# Mutating a minibinder against Mini-ribonuclease 3

The target is Mini-ribonuclease 3 from Eubacteriales.

Target sequence: MELVQMKPLALAFVGDCVYELYIRNYLITERFRDVNELHRKSVFFVKAKAQSYILHELEAELQEEERNIVRRGRNAHPHTVPKNADVADYRLATAYETLIGYLYLAGDRERLAYILERSVAIGSLRNE

Starting binder: SLEELLRRLDRVEREFESGGRTKIEIDLGRLSRREAERFRRRLRRLGPKVVAVLAGRFVVIRAKKITEESRREIRAIFRLLREVLEEAAQ

Folding the sequences together gives this model.
């Protein structure tokens, strides 16, 4: 099965893990003080509102194929949405994770690294 | 190249001095592992008014507000970045 034929939610399933692992690895390398701070900072980067903000800021830098992947992820209809979640933020966060999952499974290590580095840079500038 | 990076730092610093932005992002391009570790180590030593982190190839600088104290810290970050880049070129 070609990656472009894979369902967006399946790609997001992978991307969720890839992004969280990257963020945890980043935080332990950059600013580790104690485990409570590590947990709090990881949530700051991985929560739906943060991923939504990051994707919005990334969109101008995306290649055509990546934009198509994001659009498919944004239009996916998950079976469940977390309680008290902003539906728009959750859809954009899913789209972000779809993009990350796609890049990871495609094996484009250099592009994935760039997008993840940009994501941390953007997320680090986010107020909240 | 070193010269290109230093010119970029000079430009970003001038823009900061004229505008007083609270958020600065600088693309350092491809860094070696050793260069990245030097940046991280030295950035940790800076004062409490400004957050400066290395996010892969990007240095991100954030202050809550621009004060004389945060300006001094931000200027120190630019000085530090130049020093690390120049040392790496030697």
């Amino acid at each position: 099965m070609e990656l472009v034929q894979m369902k967006p939610l399946a790609l997001a399933f992978v991307g969720d893990c890839v992004y969280e692992l990257y963020i945890r690895n980043y935080l332990i390398t950059e600013r580790f003080r104690d485990v409570n701070e590590l947990h709090r900072k990881s949530v700051f980067f991985v929560k739906a509102k943060a991923q939504s903000y990051i994707l919005h800021e990334l969109e101008a830098e995306l290649q055509e194929e990546e934009r198509n992947i994001v659009r498919r992820g944004r239009n996916a209809h998950p079976h469940t949405v977390p309680k008290n979640a902003d539906v728009a933020d959750y859809r954009l966060a899913t789209a972000y994770e779809t993009l990350i999952g796609y890049l990871y499974l495609a094996g484009d290590r250099e592009r994935l690294a760039y997008i993840l580095e940009r994501s941390v840079a953007i997320g680090s500038l986010r107020n909240e | 190249s070193l010269e290109e990076l230093l010119r970029r730092l000079d430009r970003v610093e001038r823009e900061f001095e004229s505008g007083g932005r609270t958020k600065i992002e600088i693309d350092l391009g491809r860094l070696s592992r050793r260069e990245a570790e030097r940046f991280r180590r030295r950035l940790r030593r800076l004062g409490p008014k400004v957050v400066a982190v290395l996010a892969g190839r990007f240095v991100v600088i954030r202050a809550k507000k621009i004060t004389e104290e945060s300006r001094r810290e931000i200027r120190a970050i630019f000085r530090l970045l130049r020093e690390v880049l120049e040392e790496a070129a030697q």

Every structure and outcome here is a prediction, and none rests on a measurement.

## E25→I and V51→K

What happens when the binder takes E25→I in strand 1 and V51→K in strand 2? The pair is predicted to improve binding and becomes the parent, the design that further mutations build on. Position 25 trades a salt bridge with target R118 for hydrophobic packing against target A121 and L125, while K51 finds no stable partner. The packing is a plausible cause, though this candidate cannot separate the two mutations.

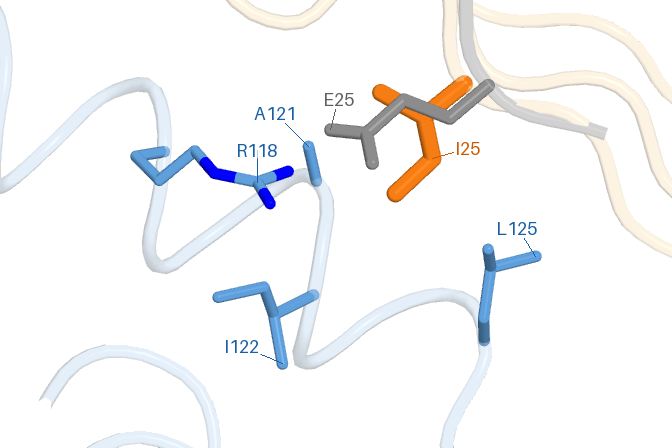
Binder E25→I, with the old side chain gray, the new one orange, and target R118, A121, I122 and L125 blue. Throughout, dashed lines are the polar contacts of just the one model drawn; the text counts only contacts that most of the models share.

## R62→N

How does R62→N in strand 3 fare? Predicted binding is about the same, so the parent stays. Asparagine still rests against target L125 but loses arginine's hydrogen bonds to target N127 and the S124 backbone, which suggests that those bonds add little.

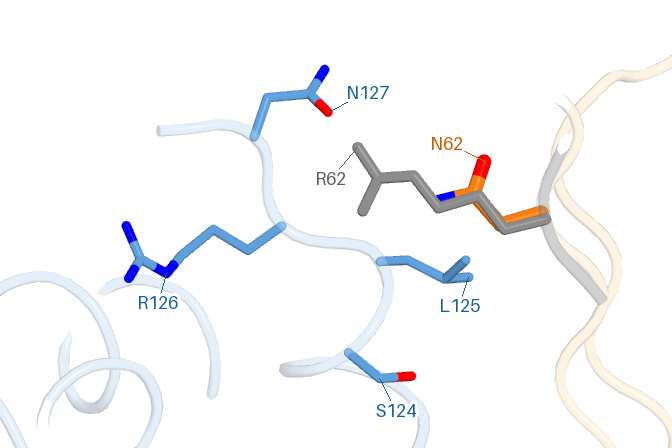
Binder R62→N beside target S124, L125, R126 and N127.

## I24→A

What does I24→A do in strand 1? It is predicted to improve binding and is carried forward. Isoleucine has no lasting target contact, and alanine only grazes target L125. Elsewhere, binder R44 gains a hydrogen bond to the target T29 backbone, but the local contacts do not explain the gain.

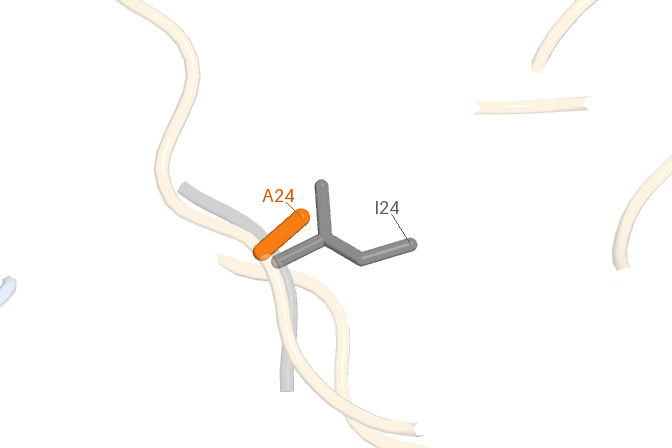
Binder I24→A, with no target residue near enough to show.

## V60→A

Does V60→A in strand 3 make a difference? Binding is predicted to improve, making this candidate the parent. Alanine keeps valine's contacts with target A121 and L125. Binder K51 gains a hydrogen bond to the target S124 backbone, while binder R44 loses its bond to target T29. The smaller side chain may let the sheet settle better against the target helix.

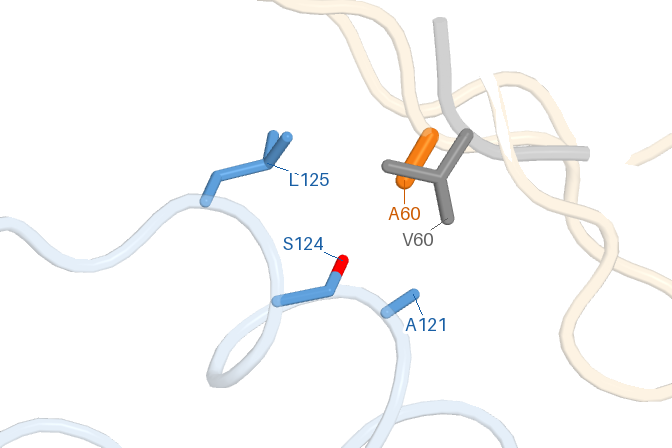
Binder V60→A facing target A121, S124 and L125.

## A24→L

What follows from A24→L? Predicted binding holds roughly level, and alanine stays. Both side chains merely brush target L125, so leucine's extra bulk adds no real packing across the interface.

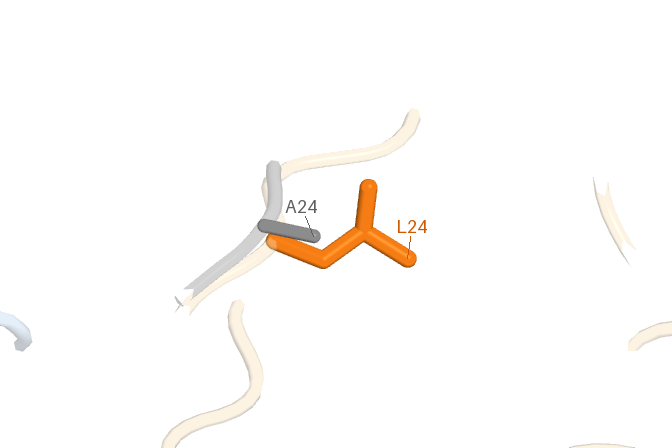
Binder A24→L, with no target residue within drawing range.

## R44→Y and F58→I

How do R44→Y in helix 2 and F58→I in strand 3 act together? They are predicted to impair binding severely and are dropped. Tyrosine removes a positive charge near target R31 and hydrogen-bonds to the target E30 backbone. Isoleucine keeps phenylalanine's contacts with target Y114, E117 and R118 but misses A121, and binder A55 and R57 lose contacts too. The aromatic ring may seat this whole region, although either mutation could contribute.

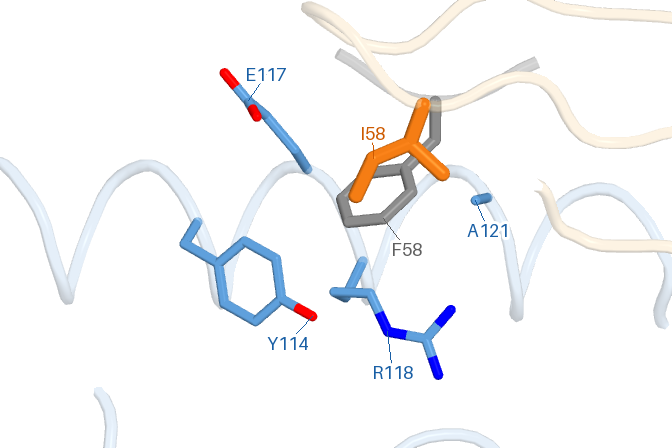
Binder F58→I among target Y114, E117, R118 and A121.

## R44→E

What about reversing a charge with R44→E? Little change in binding is predicted, and the parent is retained. Glutamate replaces the like-charge pairing with target R31 by a hydrogen bond to that residue's backbone. However, binder R40 loses its salt bridge to target E30, so gains and losses may cancel.

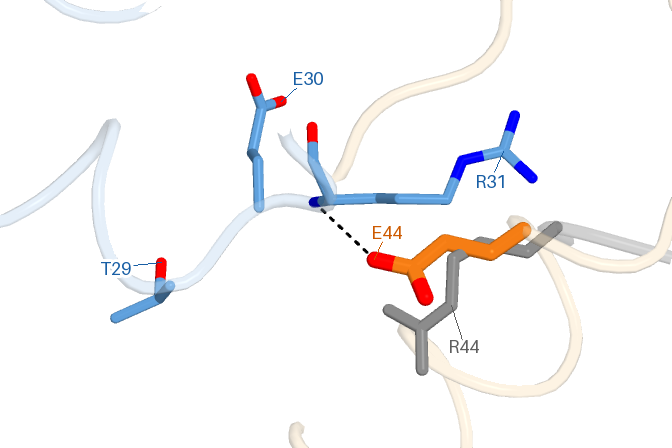
Binder R44→E near target T29, E30 and R31.

## I25→E and K51→V

What if I25→E and K51→V restore two starting residues? This is predicted to impair binding greatly, so neither is kept. Glutamate regains the salt bridge to target R118 and still touches L125, but gives up A121 and I122. Valine cannot make lysine's hydrogen bond to target S124. The salt bridge apparently does not cover the combined losses.

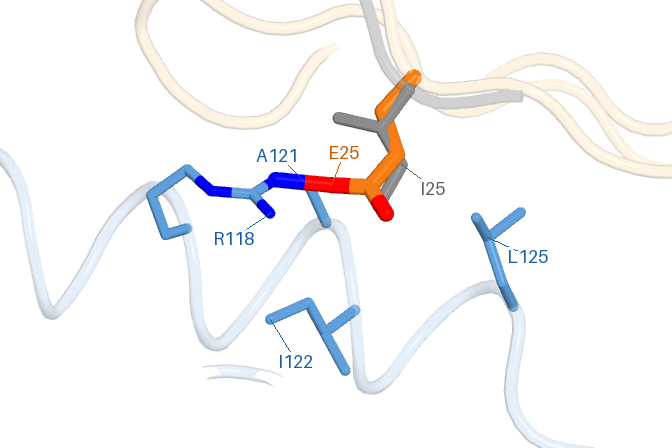
Binder I25→E beside target R118, A121, I122 and L125.

## A24→I

How does the parent respond to A24→I? The mutation is predicted to impair binding and is set aside. The faint contact with target L125 persists, while binder R62 loses its hydrogen bond to target N127. Since leucine is tolerated here, isoleucine's branching next to the backbone is a likelier cause than its size.

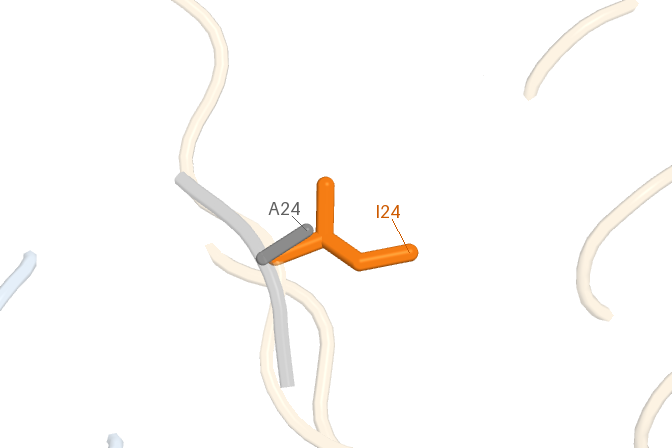
Binder A24→I, with no target residue close enough to appear.

## R57→W

What is the effect of R57→W, in the loop between strands 2 and 3? It is predicted to impair binding sharply, and arginine stays. In the parent, R57 lies against target Y114 and its backbone hydrogen-bonds to target E117. The candidate cannot be placed reliably on the target, so its contacts are unknown. A rigid, bulky ring may not fit where the flexible arginine does.

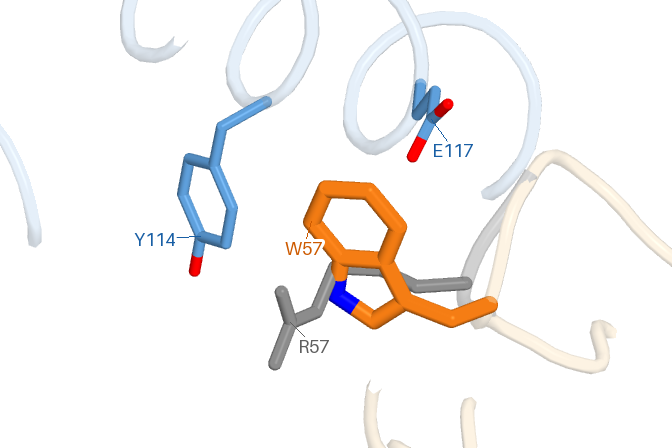
Binder R57→W near target Y114 and E117.

## I25→E

What does I25→E do alone? It is predicted to impair binding heavily and is rejected. Once more, a salt bridge to target R118 replaces packing against target A121 and I122. With binder K51 still present, position 25 is enough to cause the loss, probably because a charged group suits this hydrophobic patch poorly.

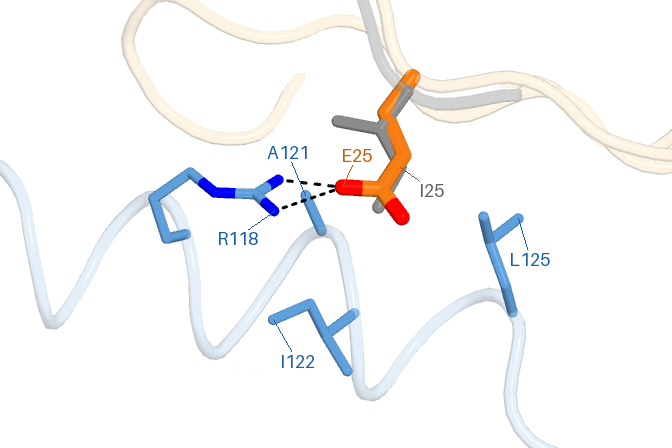
Binder I25→E with target R118, A121, I122 and L125.

## F58→I and R62→Y

Where does pairing F58→I with R62→Y lead? Together they are predicted to impair binding strongly, leaving the parent in place. I58 again misses target A121, while Y62 loses the hydrogen bond to target N127 and only skims L125. Both candidates carrying F58→I also lose the backbone bond from binder R57 to target E117. This points to the missing ring, though F58→I is not tested alone.

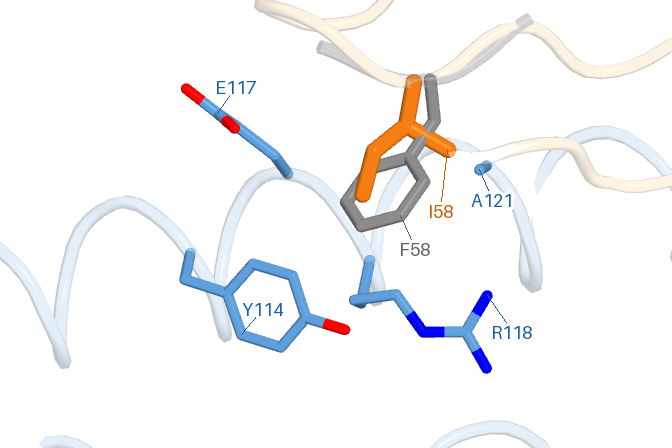
Binder F58→I facing target Y114, E117, R118 and A121.

## G56→P

How does the loop take G56→P? The mutation is predicted to impair binding severely and is discarded. Glycine hardly meets target E117, whereas proline presses against both E117 and Y26. Yet neighbouring binder R57 loses its backbone hydrogen bond to target E117. Proline's restricted backbone may distort the turn, outweighing the added contact.

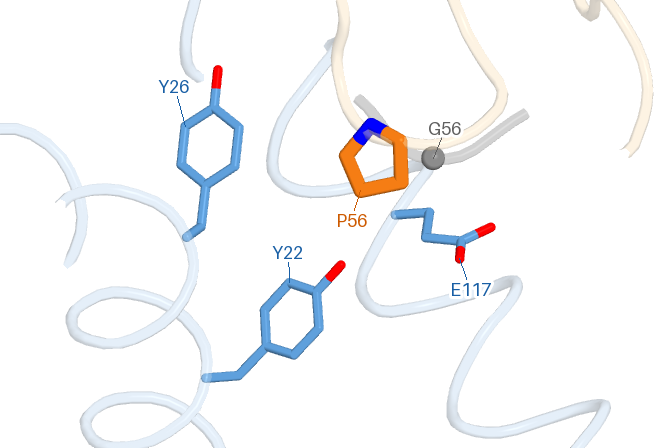
Binder G56→P near target Y22, Y26 and E117.

## K23→R and K51→Y

What comes of K23→R in strand 1 with K51→Y? Predicted binding is essentially unchanged, and both lysines remain. R23 reproduces lysine's packing against target L125 and the hydrogen bond to its backbone. Y51 exchanges the bond to target S124 for packing against S124 and L125, seemingly an even trade.

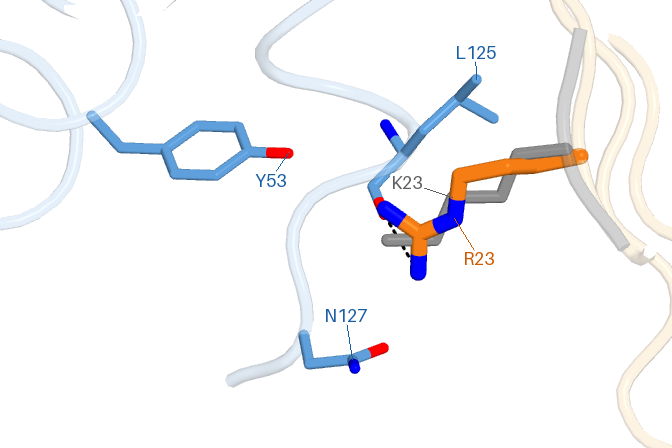
Binder K23→R beside target Y53, L125 and N127.

## D27→E and R62→K

What do D27→E in strand 1 and R62→K bring? They are predicted to improve binding, and both join the parent. Position 27 has no stable target contact before or after, and K62 keeps arginine's contacts with target L125 and N127. Elsewhere, binder R30 and R57 gain salt bridges to target E110, and the binder L54 backbone bonds to target Y26. The benefit may be indirect, and neither mutation can be credited alone.

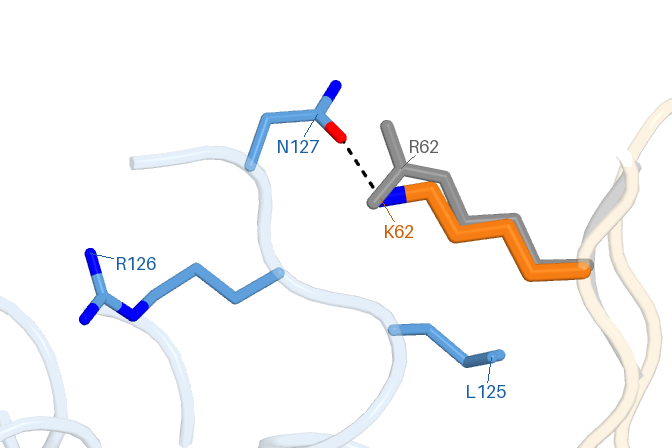
Binder R62→K beside target L125, R126 and N127.

## I25→F and R57→F

How does a candidate with I25→F and R57→F compare? These mutations are predicted to impair binding drastically and are not adopted. No dependable arrangement of the complex emerges. Phenylalanine cannot form the salt bridges that R57 now makes with target E110 and E117, and it may also fit the patch under I25 less well.

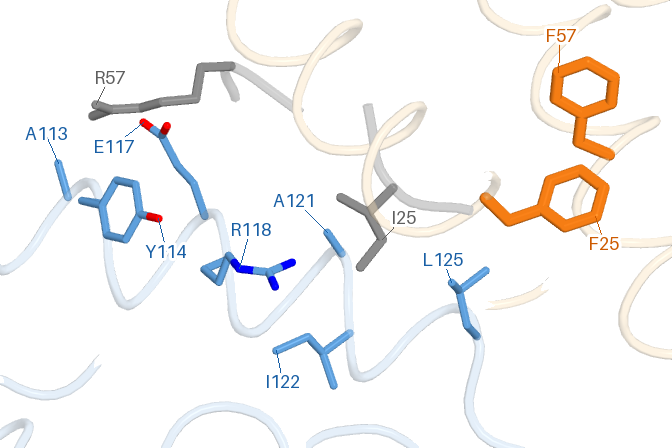
Binder R57→F and I25→F laid onto the parent's pose, with target residues including Y114, E117, A121 and L125.

## R57→I and I61→W

What results from R57→I with I61→W in strand 3? The pair is predicted to impair binding greatly, so the parent stands. The binder's placement is again uncertain. Isoleucine removes the charge that pairs with target E110 and E117, while tryptophan adds bulk at a position that scarcely reaches target L125. Either could be responsible.

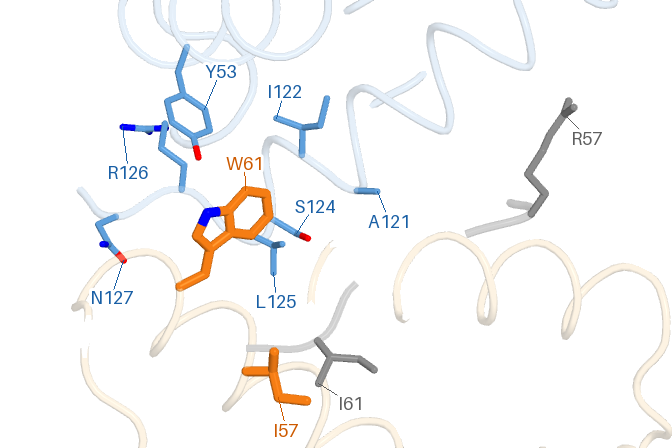
Binder R57→I and I61→W laid onto the parent's pose, with target residues including Y53, A121, S124 and L125.

## I25→F

What does I25→F do by itself? It is predicted to impair binding, and isoleucine stays. The ring keeps the contacts with target A121, I122 and L125 and adds R118, so lost packing at this position is not the explanation. Its shape may simply fit less well. The setback is smaller than with R57→F included, suggesting that losing R57 adds to the damage in that pair.

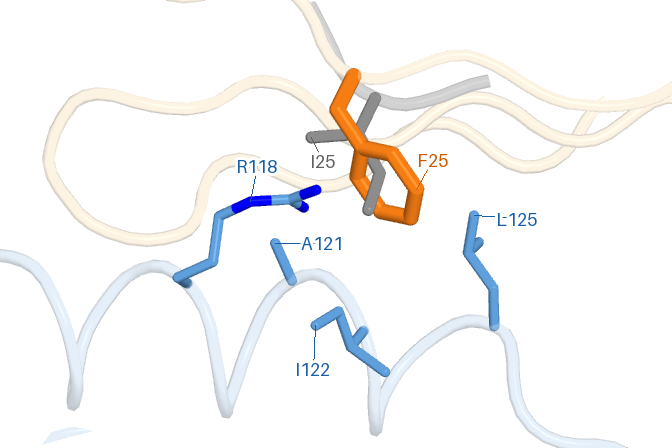
Binder I25→F against target R118, A121, I122 and L125.

## The final design and what the target wants

The best design carries I24→A, E25→I, D27→E, V51→K, V60→A and R62→K. Together they are predicted to improve binding greatly over the start, and the interface is modelled with confidence.

Final binder: SLEELLRRLDRVEREFESGGRTKAIIELGRLSRREAERFRRRLRRLGPKVKAVLAGRFVAIKAKKITEESRREIRAIFRLLREVLEEAAQ

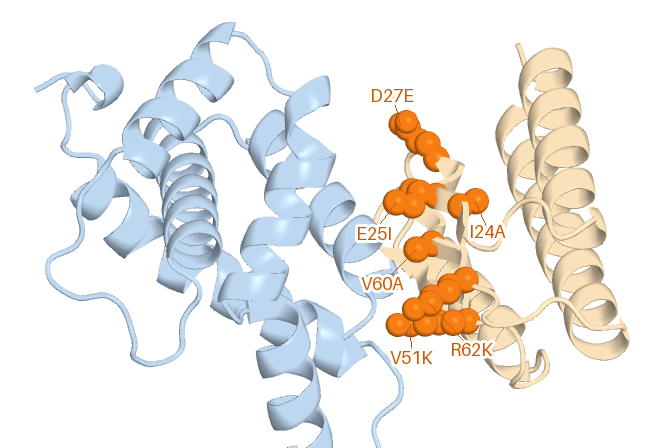
The whole final complex, with the target pale blue, the binder pale orange and side chains that differ from the start as orange spheres.

The predictions favor a binder sheet lying along the target helix from E110 to L125. The target's hydrophobic patch of A121, I122 and L125 is best met by isoleucine at binder position 25 and a small alanine at 60. Toward the helix's other end, they favor an aromatic F58 spanning target Y114, E117, R118 and A121, a positive R57 pairing with target E110 and E117, and a flexible G56 in the turn.

The edges appear more forgiving: binder positions 23, 44, 51 and 62 each accept another residue with little predicted change, and position 24 takes alanine or leucine. The predictions argue against glutamate or phenylalanine at 25, isoleucine at 24, proline at 56 and hydrophobic replacements for R57. Less directly, they also warn against removing the ring at 58.